Side-chain replacements in a minibinder against Blc

The target is the outer membrane lipoprotein Blc from Burkholderiales.

Target sequence: MKFFRRLPAKAPVAALLTGLALSTHGLLAQPAPLTPVPSVDLNRYLGTWYQVALYPNRFQAQCASDTAATYTPLPDNRLQVLNRCRQASGEVDQALGVARVTGPATLQVRFAPAWLSWLPFVWGDYWVIQLADDYRYAVVSEPRREYLWVLSRSPQLSAEDDQRIRAQLQAQGFDLERLKSHPQTQPLTP

Starting binder sequence: EEPYTDSMFAIFFEMLEEAADDPEKIKKVFREISKTNAEEFLERFPNYMDSAAELVEENGDVTDEMVEGFLDLMKKFYVVAKEVKKENEQ

The two are predicted to dock like this:
Amino acid sequence: MKFFRRLPAKAPVAALLTGLALSTHGLLAQPAPLTPVPSVDLNRYLGTWYQVALYPNRFQAQCASDTAATYTPLPDNRLQVLNRCRQASGEVDQALGVARVTGPATLQVRFAPAWLSWLPFVWGDYWVIQLADDYRYAVVSEPRREYLWVLSRSPQLSAEDDQRIRAQLQAQGFDLERLKSHPQTQPLTP
Amino acid sequence: EEPYTDSMFAIFFEMLEEAADDPEKIKKVFREISKTNAEEFLERFPNYMDSAAELVEENGDVTDEMVEGFLDLMKKFYVVAKEVKKENEQ
């Protein structure tokens, strides 16, 4: 007669490890979903923004200083995106892309060529999460908080604006220890 | 090392596409940022192919030339990713 008896293998050890892992996850508060600003006037958003701080990321590792984004209008409520930065050698890198509007303060950006634009995974999210009333600074991220860019119309932020941005970033669930200043020593112009 | 987000992958895919005419350039893209780039690409490959297939069915503006071009790119990237993964295991 065959039994449905389970093999006695190493089940007890696995149960002990599982019990310890569960207790730590239950104590951590998750941040609220990230909320973009209520709206952005795209006409006022055009032109050049200087990156003054960021979460370091793998794709900007070559950028030693003077990172800037320039937005110019395209037909059909789109923007041309020109990203530039200065490498340690002094050479300027650039990338040309297209942004499309997805909401009142949200866009998606594509750097892949237009014939690939039908693919969803060539579009990256661009959420304006802070914006000064006079548009002197903007803070950009995406739904998972993996990108963070602090953008300014001037190459330098005032101490007051820097402090205001940082306080709000902490309230928005960002880790300020990850936020690194970015030098603007020879600002790039169009 | 954190897994790629969708926004990070969009940039990574553009770097691969820009390198697509030269297998040695494709290898460089898989190696420059993280040693796990090739493994992450291979792990996600089925999902990228499924997403593209669904959109071809849903989007009447996608031409046969666009699909063939995409398939050619993905084949090139897949072959080089397998080579880089093998080299990493030595």
């Amino acid at each position: 007669m065959k039994f449905f008896r389970r093999l006695p293998a190493k089940a007890p050890v696995a149960a002990l490890l599982t019990g310890l892992a569960l207790s730590t996850h239950g104590l951590l508060a998750q941040p609220a979903p990230l909320t973009p600003v209520p709206s952005v006037d795209l006409n006022r958003y055009l032109g050049t923004w200087y990156q003054v701080a960021l979460y370091p990321n793998r794709f900007q590792a070559q950028c030693a200083s003077d990172t800037a984004a320039t937005y110019t209008p395209l037909p059909d409520n789109r923007l041309q995106v020109l990203n530039r930065c200065r490498q340690a050698s002094g050479e300027v890198d650039q990338a040309l892309g297209v942004a499309r509007v997805t909401g009142p303060a949200t866009l998606q950006v594509r750097f892949a060529p237009a014939w690939l634009s039908w693919l969803p995974f060539v579009w990256g999210d661009y959420w304006v999460i802070q914006l000064a009333d006079d548009y002197r600074y903007a803070v950009v991220s995406e739904p998972r908080r993996e990108y963070l860019w602090v953008l300014s119309r001037s190459p330098q932020l005032s101490a007051e604006d820097d402090q205001r941005i940082r306080a709000q970033l902490q309230a928005q669930g960002f880790d300020l220890e990850r936020l690194k200043s970015h030098p603007q020593t020879q600002p790039l112009t169009p | 090392e954190e897994p790629y987000t969708d926004s990070m992958f969009a940039i990574f895919f553009e770097m691969l596409e820009e390198a697509a005419d030269d297998p040695e350039k494709i290898k460089k893209v898989f190696r420059e940022i993280s040693k796990t780039n090739a493994e992450e690409f291979l792990e996600r490959f089925p999902n990228y192919m499924d997403s593209a297939a669904e959109l071809v069915e849903e989007n009447g503006d996608v031409t046969d030339e666009m699909v063939e071009g995409f398939l050619d790119l993905m084949k090139k990237f897949y072959v080089v990713a397998k080579e880089v993964k093998k080299e990493n295991e030595q």

All structures and effects described here come from computed predictions, not from measurement.

The first candidate carries p.Glu17Val in binder helix 1, and its predicted recognition of the target is better than the starting design's. Glu17 rests against target Pro113, whereas Val17 also reaches Leu116, so a nonpolar side chain probably suits this hydrophobic patch. This candidate becomes the reference, the design on which replacements are made until another outranks it.

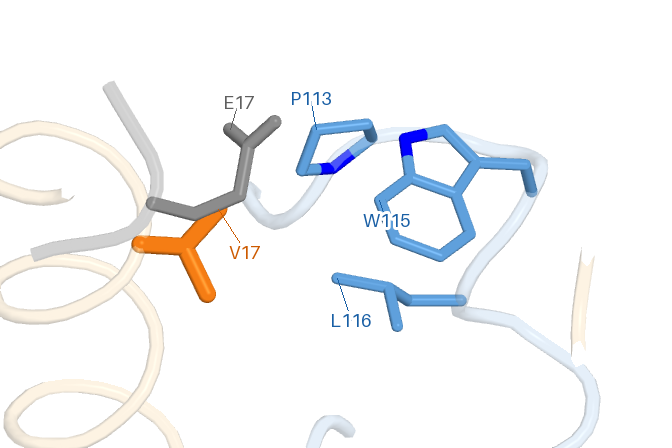
The p.Glu17Val site, with the old side chain gray, the new one orange, and target Pro113, Trp115 and Leu116 blue. Each close-up shows one of several predicted models, with close polar atoms joined by dashes; the discussion ignores those that don't recur across predictions.

With p.Ser7Arg in helix 1 and p.Gly69Tyr in helix 4, predicted binding goes down sharply. Ser7 hydrogen-bonds to the backbone of target Asp125, and Gly69 grazes target Trp115. The candidate cannot be placed reliably, so neither replacement can be singled out.

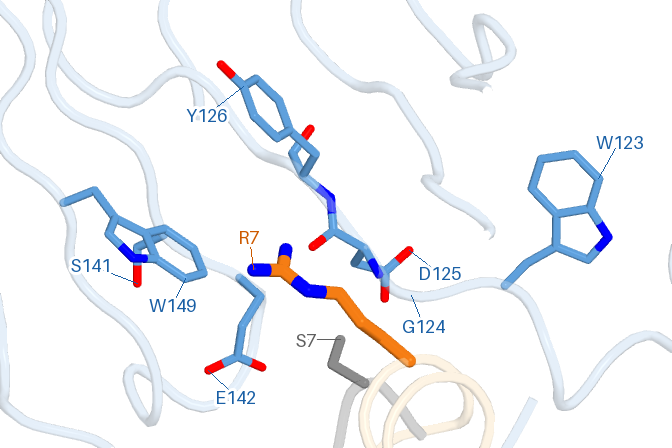
The p.Ser7Arg variant laid onto the reference pose, near target Gly124, Asp125 and Trp149.

Placed in the reference, p.Phe12Arg in helix 1 and p.Asn47Asp in helix 3 seem strongly unfavorable to modelled binding. Arg12 meets target Phe59, which Phe12 only brushed, and Asp47 newly grazes target Phe4. The binder shifts, bringing its Asp6 near target Glu146, where like charges may repel.

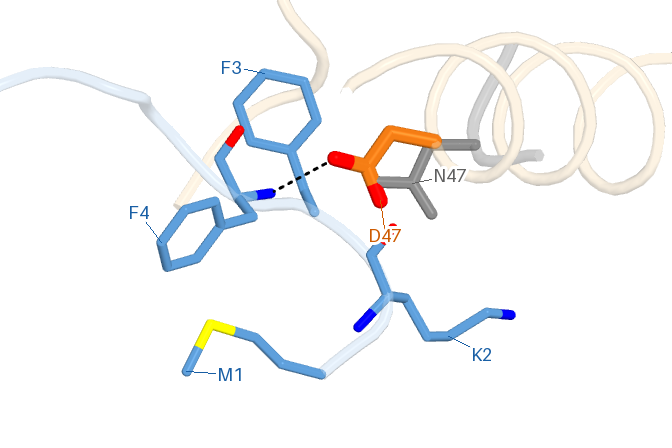
The p.Asn47Asp site beside target Phe3 and Phe4.

Relative to the reference, p.Ser7Lys and p.Glu14Gln, both in helix 1, weaken the predicted association. Gln14 gains a hydrogen bond to the backbone of target Ala112, but Lys7 loses the one to target Asp125 and scarcely reaches Tyr147. The loss plausibly outweighs the gain.

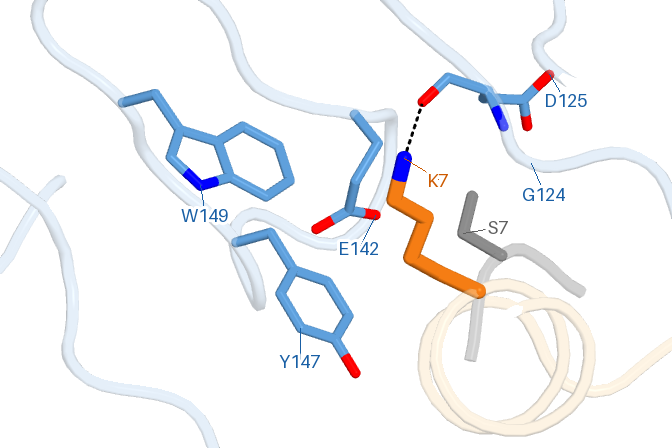
The p.Ser7Lys site beside target Asp125 and Tyr147.

According to the prediction, p.Phe13Leu in helix 1 with p.Ala52Leu in helix 3 likely diminishes binding. Phe13 spans target Phe121 and Val122, while Leu13 reaches only Phe121, a contact that binder Phe9 now loses. Leu52 stays against target Trp118, so the missing aromatic ring is a reasonable suspect.

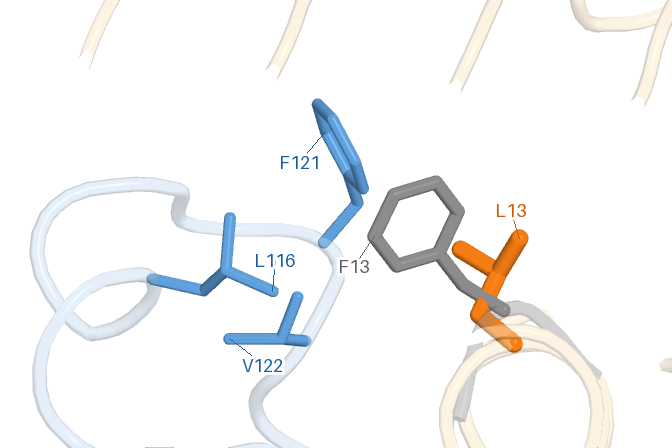
The p.Phe13Leu site beside target Phe121 and Val122.

In the candidate pairing p.Phe13Met with p.Met66Glu in helix 4, predicted recognition is far poorer. Met13 also gives up target Val122. Met66 lies against target Trp115 and Trp118, but Glu66 hardly meets either, perhaps because a carboxylate is costly to bury among aromatic rings.

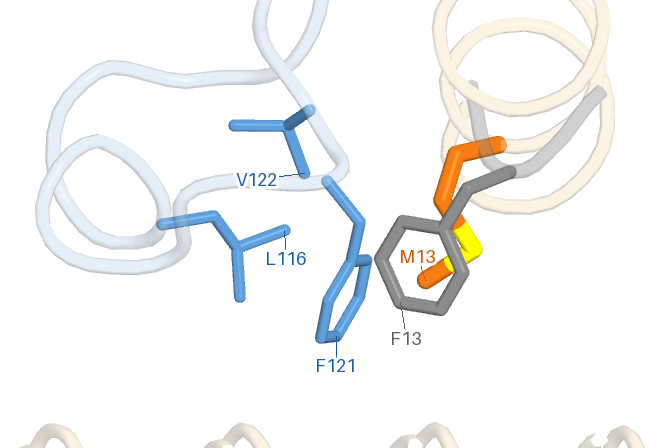
The p.Phe13Met site beside target Phe121 and Val122.

With p.Asn59His in a loop and p.Met66Gln, computed binding stays about level, and the reference stands. His59 loses only a marginal contact with target Trp118. Gln66 keeps its packing there and hydrogen-bonds to the backbone of target Trp115, suggesting that an uncharged, flexible side chain can stand in for methionine.

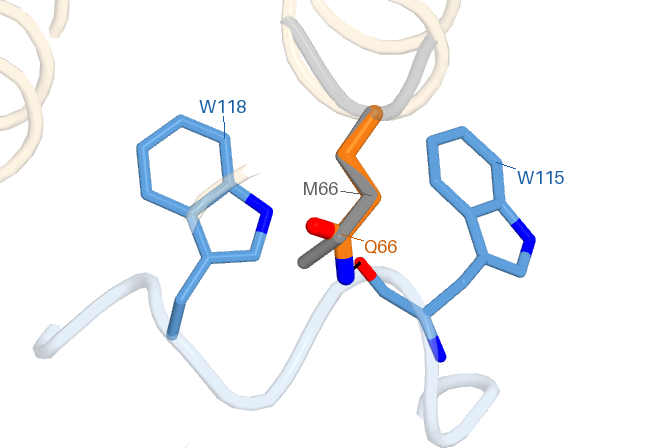
The p.Met66Gln site beside target Trp115 and Trp118, with the old binder laid onto the new pose.

Together, p.Ile33Trp in a loop and p.Tyr48Ile in helix 3 appear highly unfavorable to predicted binding. In the reference, Ile33 contacts target Arg58 and Tyr48 contacts target Phe121. No dependable arrangement emerges for the candidate, leaving the cause open.

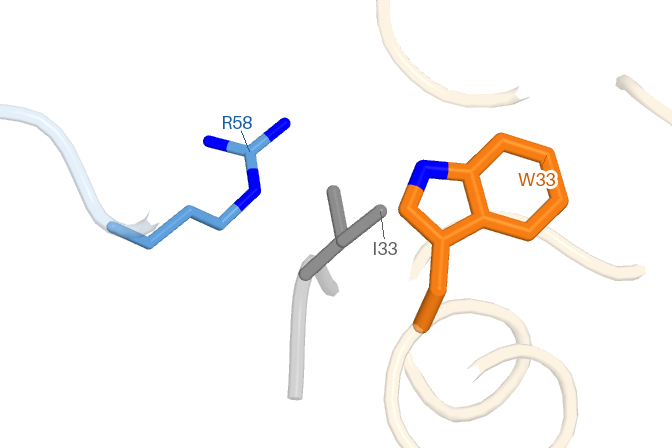
The p.Ile33Trp variant laid onto the reference pose, near target Arg58.

Compared with the reference, p.Ile33Val with p.Leu73Phe in helix 4 greatly weakens the modelled association. Valine shortens the side chain facing target Arg58, and phenylalanine adds bulk where Leu73 fits against target Trp115 and Leu116. Either could disturb packing, but the complex is too uncertain to tell.

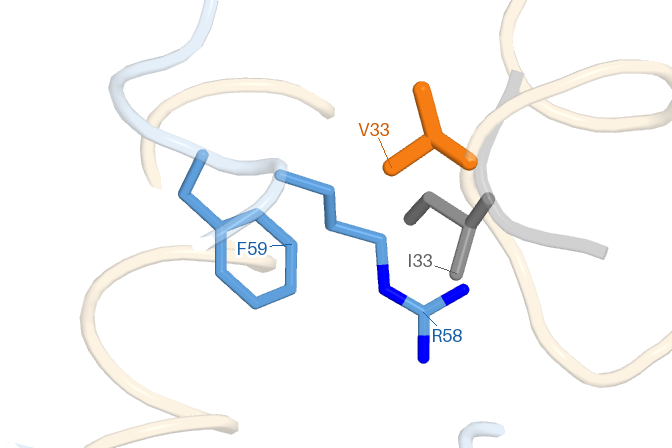
The p.Ile33Val site beside target Arg58 and Phe59.

The prediction indicates that p.Met15Tyr in helix 1 with p.Met66Phe likely diminishes binding severely. Met15 contacts target Phe59, and Met66 the two target tryptophans. Rigid rings may fit less readily than flexible methionines, although there is no trustworthy pose to confirm this.

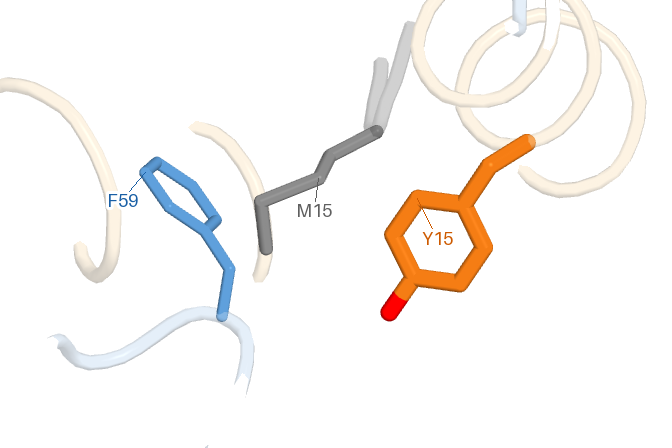
The p.Met15Tyr variant laid onto the reference pose, near target Phe59.

In the candidate combining p.Val56Leu in helix 3 with p.Met66Trp, computed recognition is much poorer. Trp66 engages target Trp115 and Leu119, with a hydrogen bond to the Trp115 backbone, but binder positions 52, 56, 66 and 70 all lose their packing against target Trp118. Uncovering that ring probably costs more than the new contacts return.

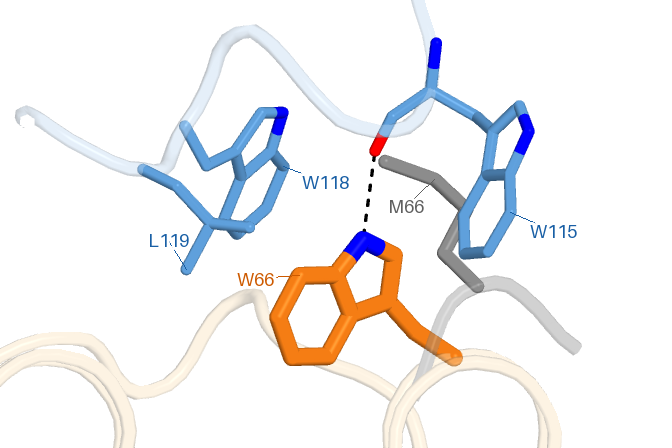
The p.Met66Trp site beside target Trp115, Trp118 and Leu119.

With p.Phe13His and p.Glu14Leu, expected binding drops steeply. Glu14 lies against target Phe111 and Ala112, but neither new side chain can be located with confidence. The more polar histidine may cover target Phe121 and Val122 less well than phenylalanine.

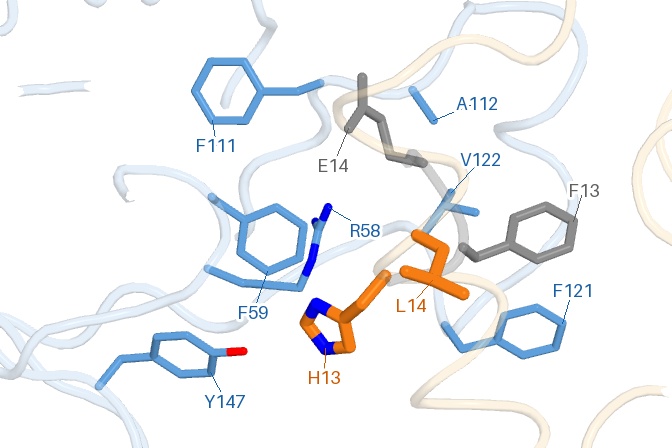
The p.Phe13His and p.Glu14Leu sites with target Phe111, Ala112, Phe121 and Val122.

Introduced into the reference, p.Met8His in helix 1 and p.Met66Ile seem unfavorable to predicted binding. His8 only skims target Tyr147, where Met8 was packed. Ile66 keeps target Trp118 but loses Trp115, and binder Phe70 parts from target Leu116, so looser packing may explain the decline.

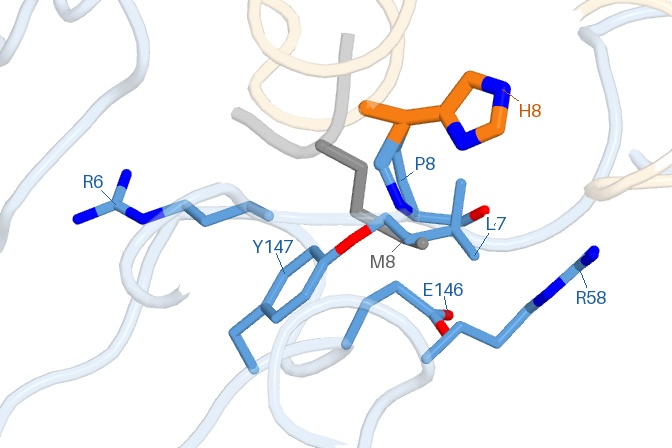
The p.Met8His site beside target Arg58, Glu146 and Tyr147.

Relative to the reference, p.Ile33Tyr and p.Tyr48Met greatly strengthen the predicted association. The two positions keep their respective target partners, Arg58 and Phe121, but the binder shifts. Its Tyr4 now lies against target Arg58 and Phe59, and its Asn37 hydrogen-bonds to Arg58, while its Ser7 and Met8 leave target Tyr147. Fuller engagement of the Arg58 loop may account for the gain, though neither replacement is tested alone. Both enter the reference.

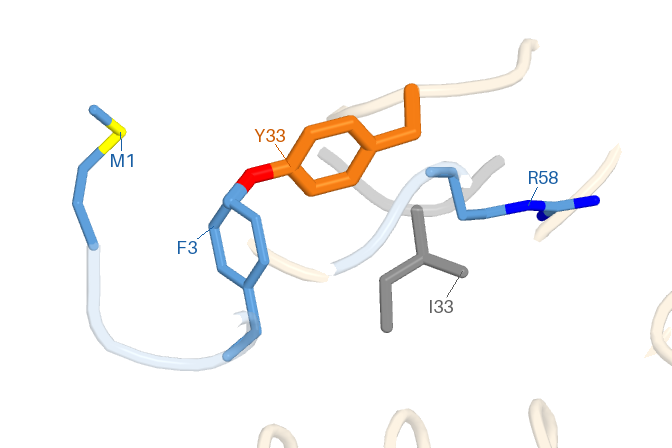
The p.Ile33Tyr site beside target Phe3 and Arg58.

By the computed comparison, p.Glu14Ala with p.Leu55Ala in helix 3 likely enhances binding. Ala14 retains target Phe111 and Ala112, Ala55 keeps target Trp118 but loses Pro120, and binder Ser7 regains target Tyr147. Removing a charge from a nonpolar patch may help, as may the closer seating that small side chains allow. This candidate becomes the reference.

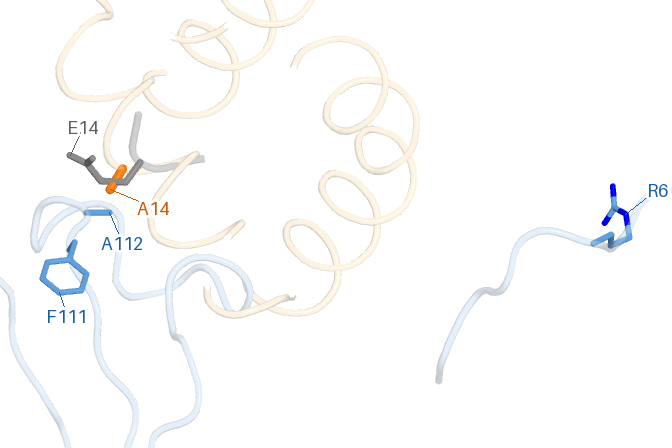
The p.Glu14Ala site beside target Phe111 and Ala112.

In the candidate with the loop replacements p.Tyr4Met and p.Glu32Lys, predicted recognition is essentially intact. Met4 takes over the tyrosine's contacts with target Arg58 and Phe59, and position 32 has no lasting partner. Binder Ile11 loses target Phe59 and binder Met66 loses target Trp118, without evident cost. The reference is retained.

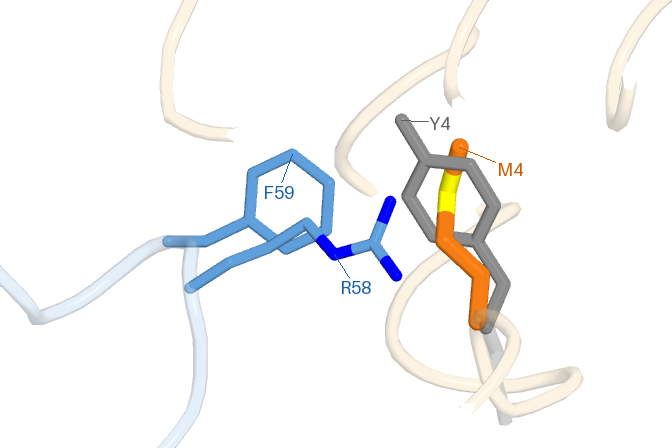
The p.Tyr4Met site beside target Arg58 and Phe59.

With p.Ser7Trp and p.Ala14Ile, modelled binding stays about the same. Trp7 preserves the hydrogen bond to target Asp125 and spreads onto target residues including Phe59, Val109, Phe111 and Trp149, while Ile14 keeps the alanine's partners. Binder Asp6 and Met8 gain contacts, but Tyr4 and Thr5 lose theirs, so the effects may cancel. Neither replacement is kept.

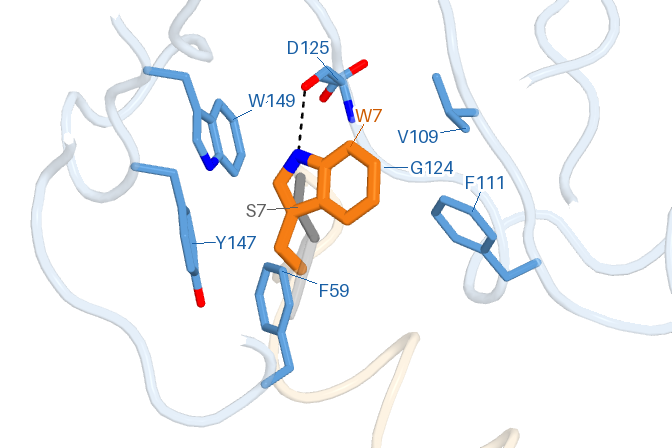
The p.Ser7Trp site among target Phe59, Phe111, Asp125, Tyr147 and Trp149.

Placed alone in the reference, p.Glu32Lys seems inconsequential for predicted binding and is not kept. Neither side chain steadily touches the target, which probably explains why the charge reversal matters little, even though binder Met8 gains contact with target Tyr147.

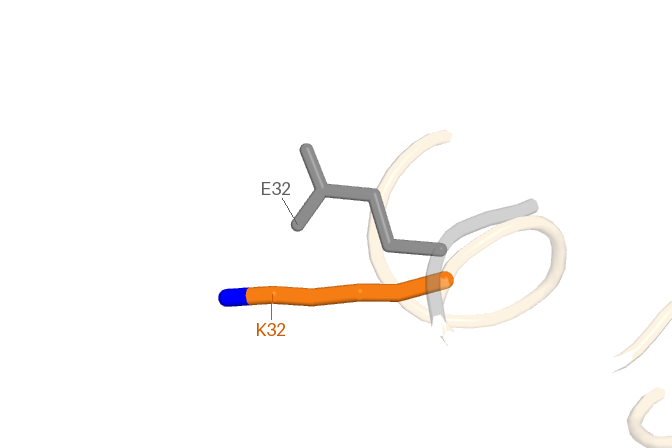
The p.Glu32Lys site, with no target residue near enough to draw.

The best design overall carries p.Glu14Ala, p.Glu17Val, p.Ile33Tyr, p.Tyr48Met and p.Leu55Ala. Its interface is confidently modelled, and its predicted binding is far better than the starting design's.

Final binder sequence: EEPYTDSMFAIFFAMLVEAADDPEKIKKVFREYSKTNAEEFLERFPNMMDSAAEAVEENGDVTDEMVEGFLDLMKKFYVVAKEVKKENEQ

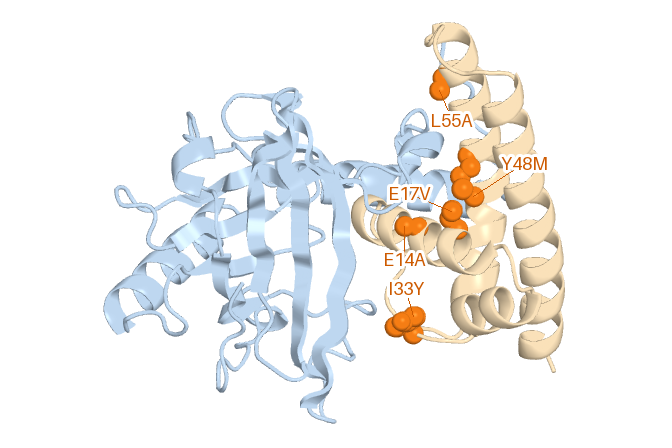
The final complex, with the target pale blue, the binder pale orange and the replaced side chains as orange spheres.

The predictions favor a binder that covers the target's hydrophobic stretch from Phe111 to Val122 with nonpolar side chains. Helix 1 supplies Phe13, Ala14 and Val17, of which valine has the only benefit shown in isolation. Binder Ala52, Ala55, Val56, Val62, Met66 and Phe70 surround target Trp118, while Met48 meets target Phe121 and Leu73 meets target Trp115 and Leu116. At the target's Arg58 and Phe59, the favored arrangement combines packing from binder Tyr33 and tyrosine or methionine at position 4 with polar bonds from Asn37 and Glu40 to the arginine. Binder position 7 accepts serine or tryptophan, both of which hydrogen-bond to the backbone of target Asp125.

The predictions disfavor a positive charge at binder position 7, loss of Phe13, a charged, aromatic or branched side chain at position 66, and shifts that uncover target Trp118 or bring an acidic residue near target Glu146. Because these cautions come from paired replacements, each remains an inference.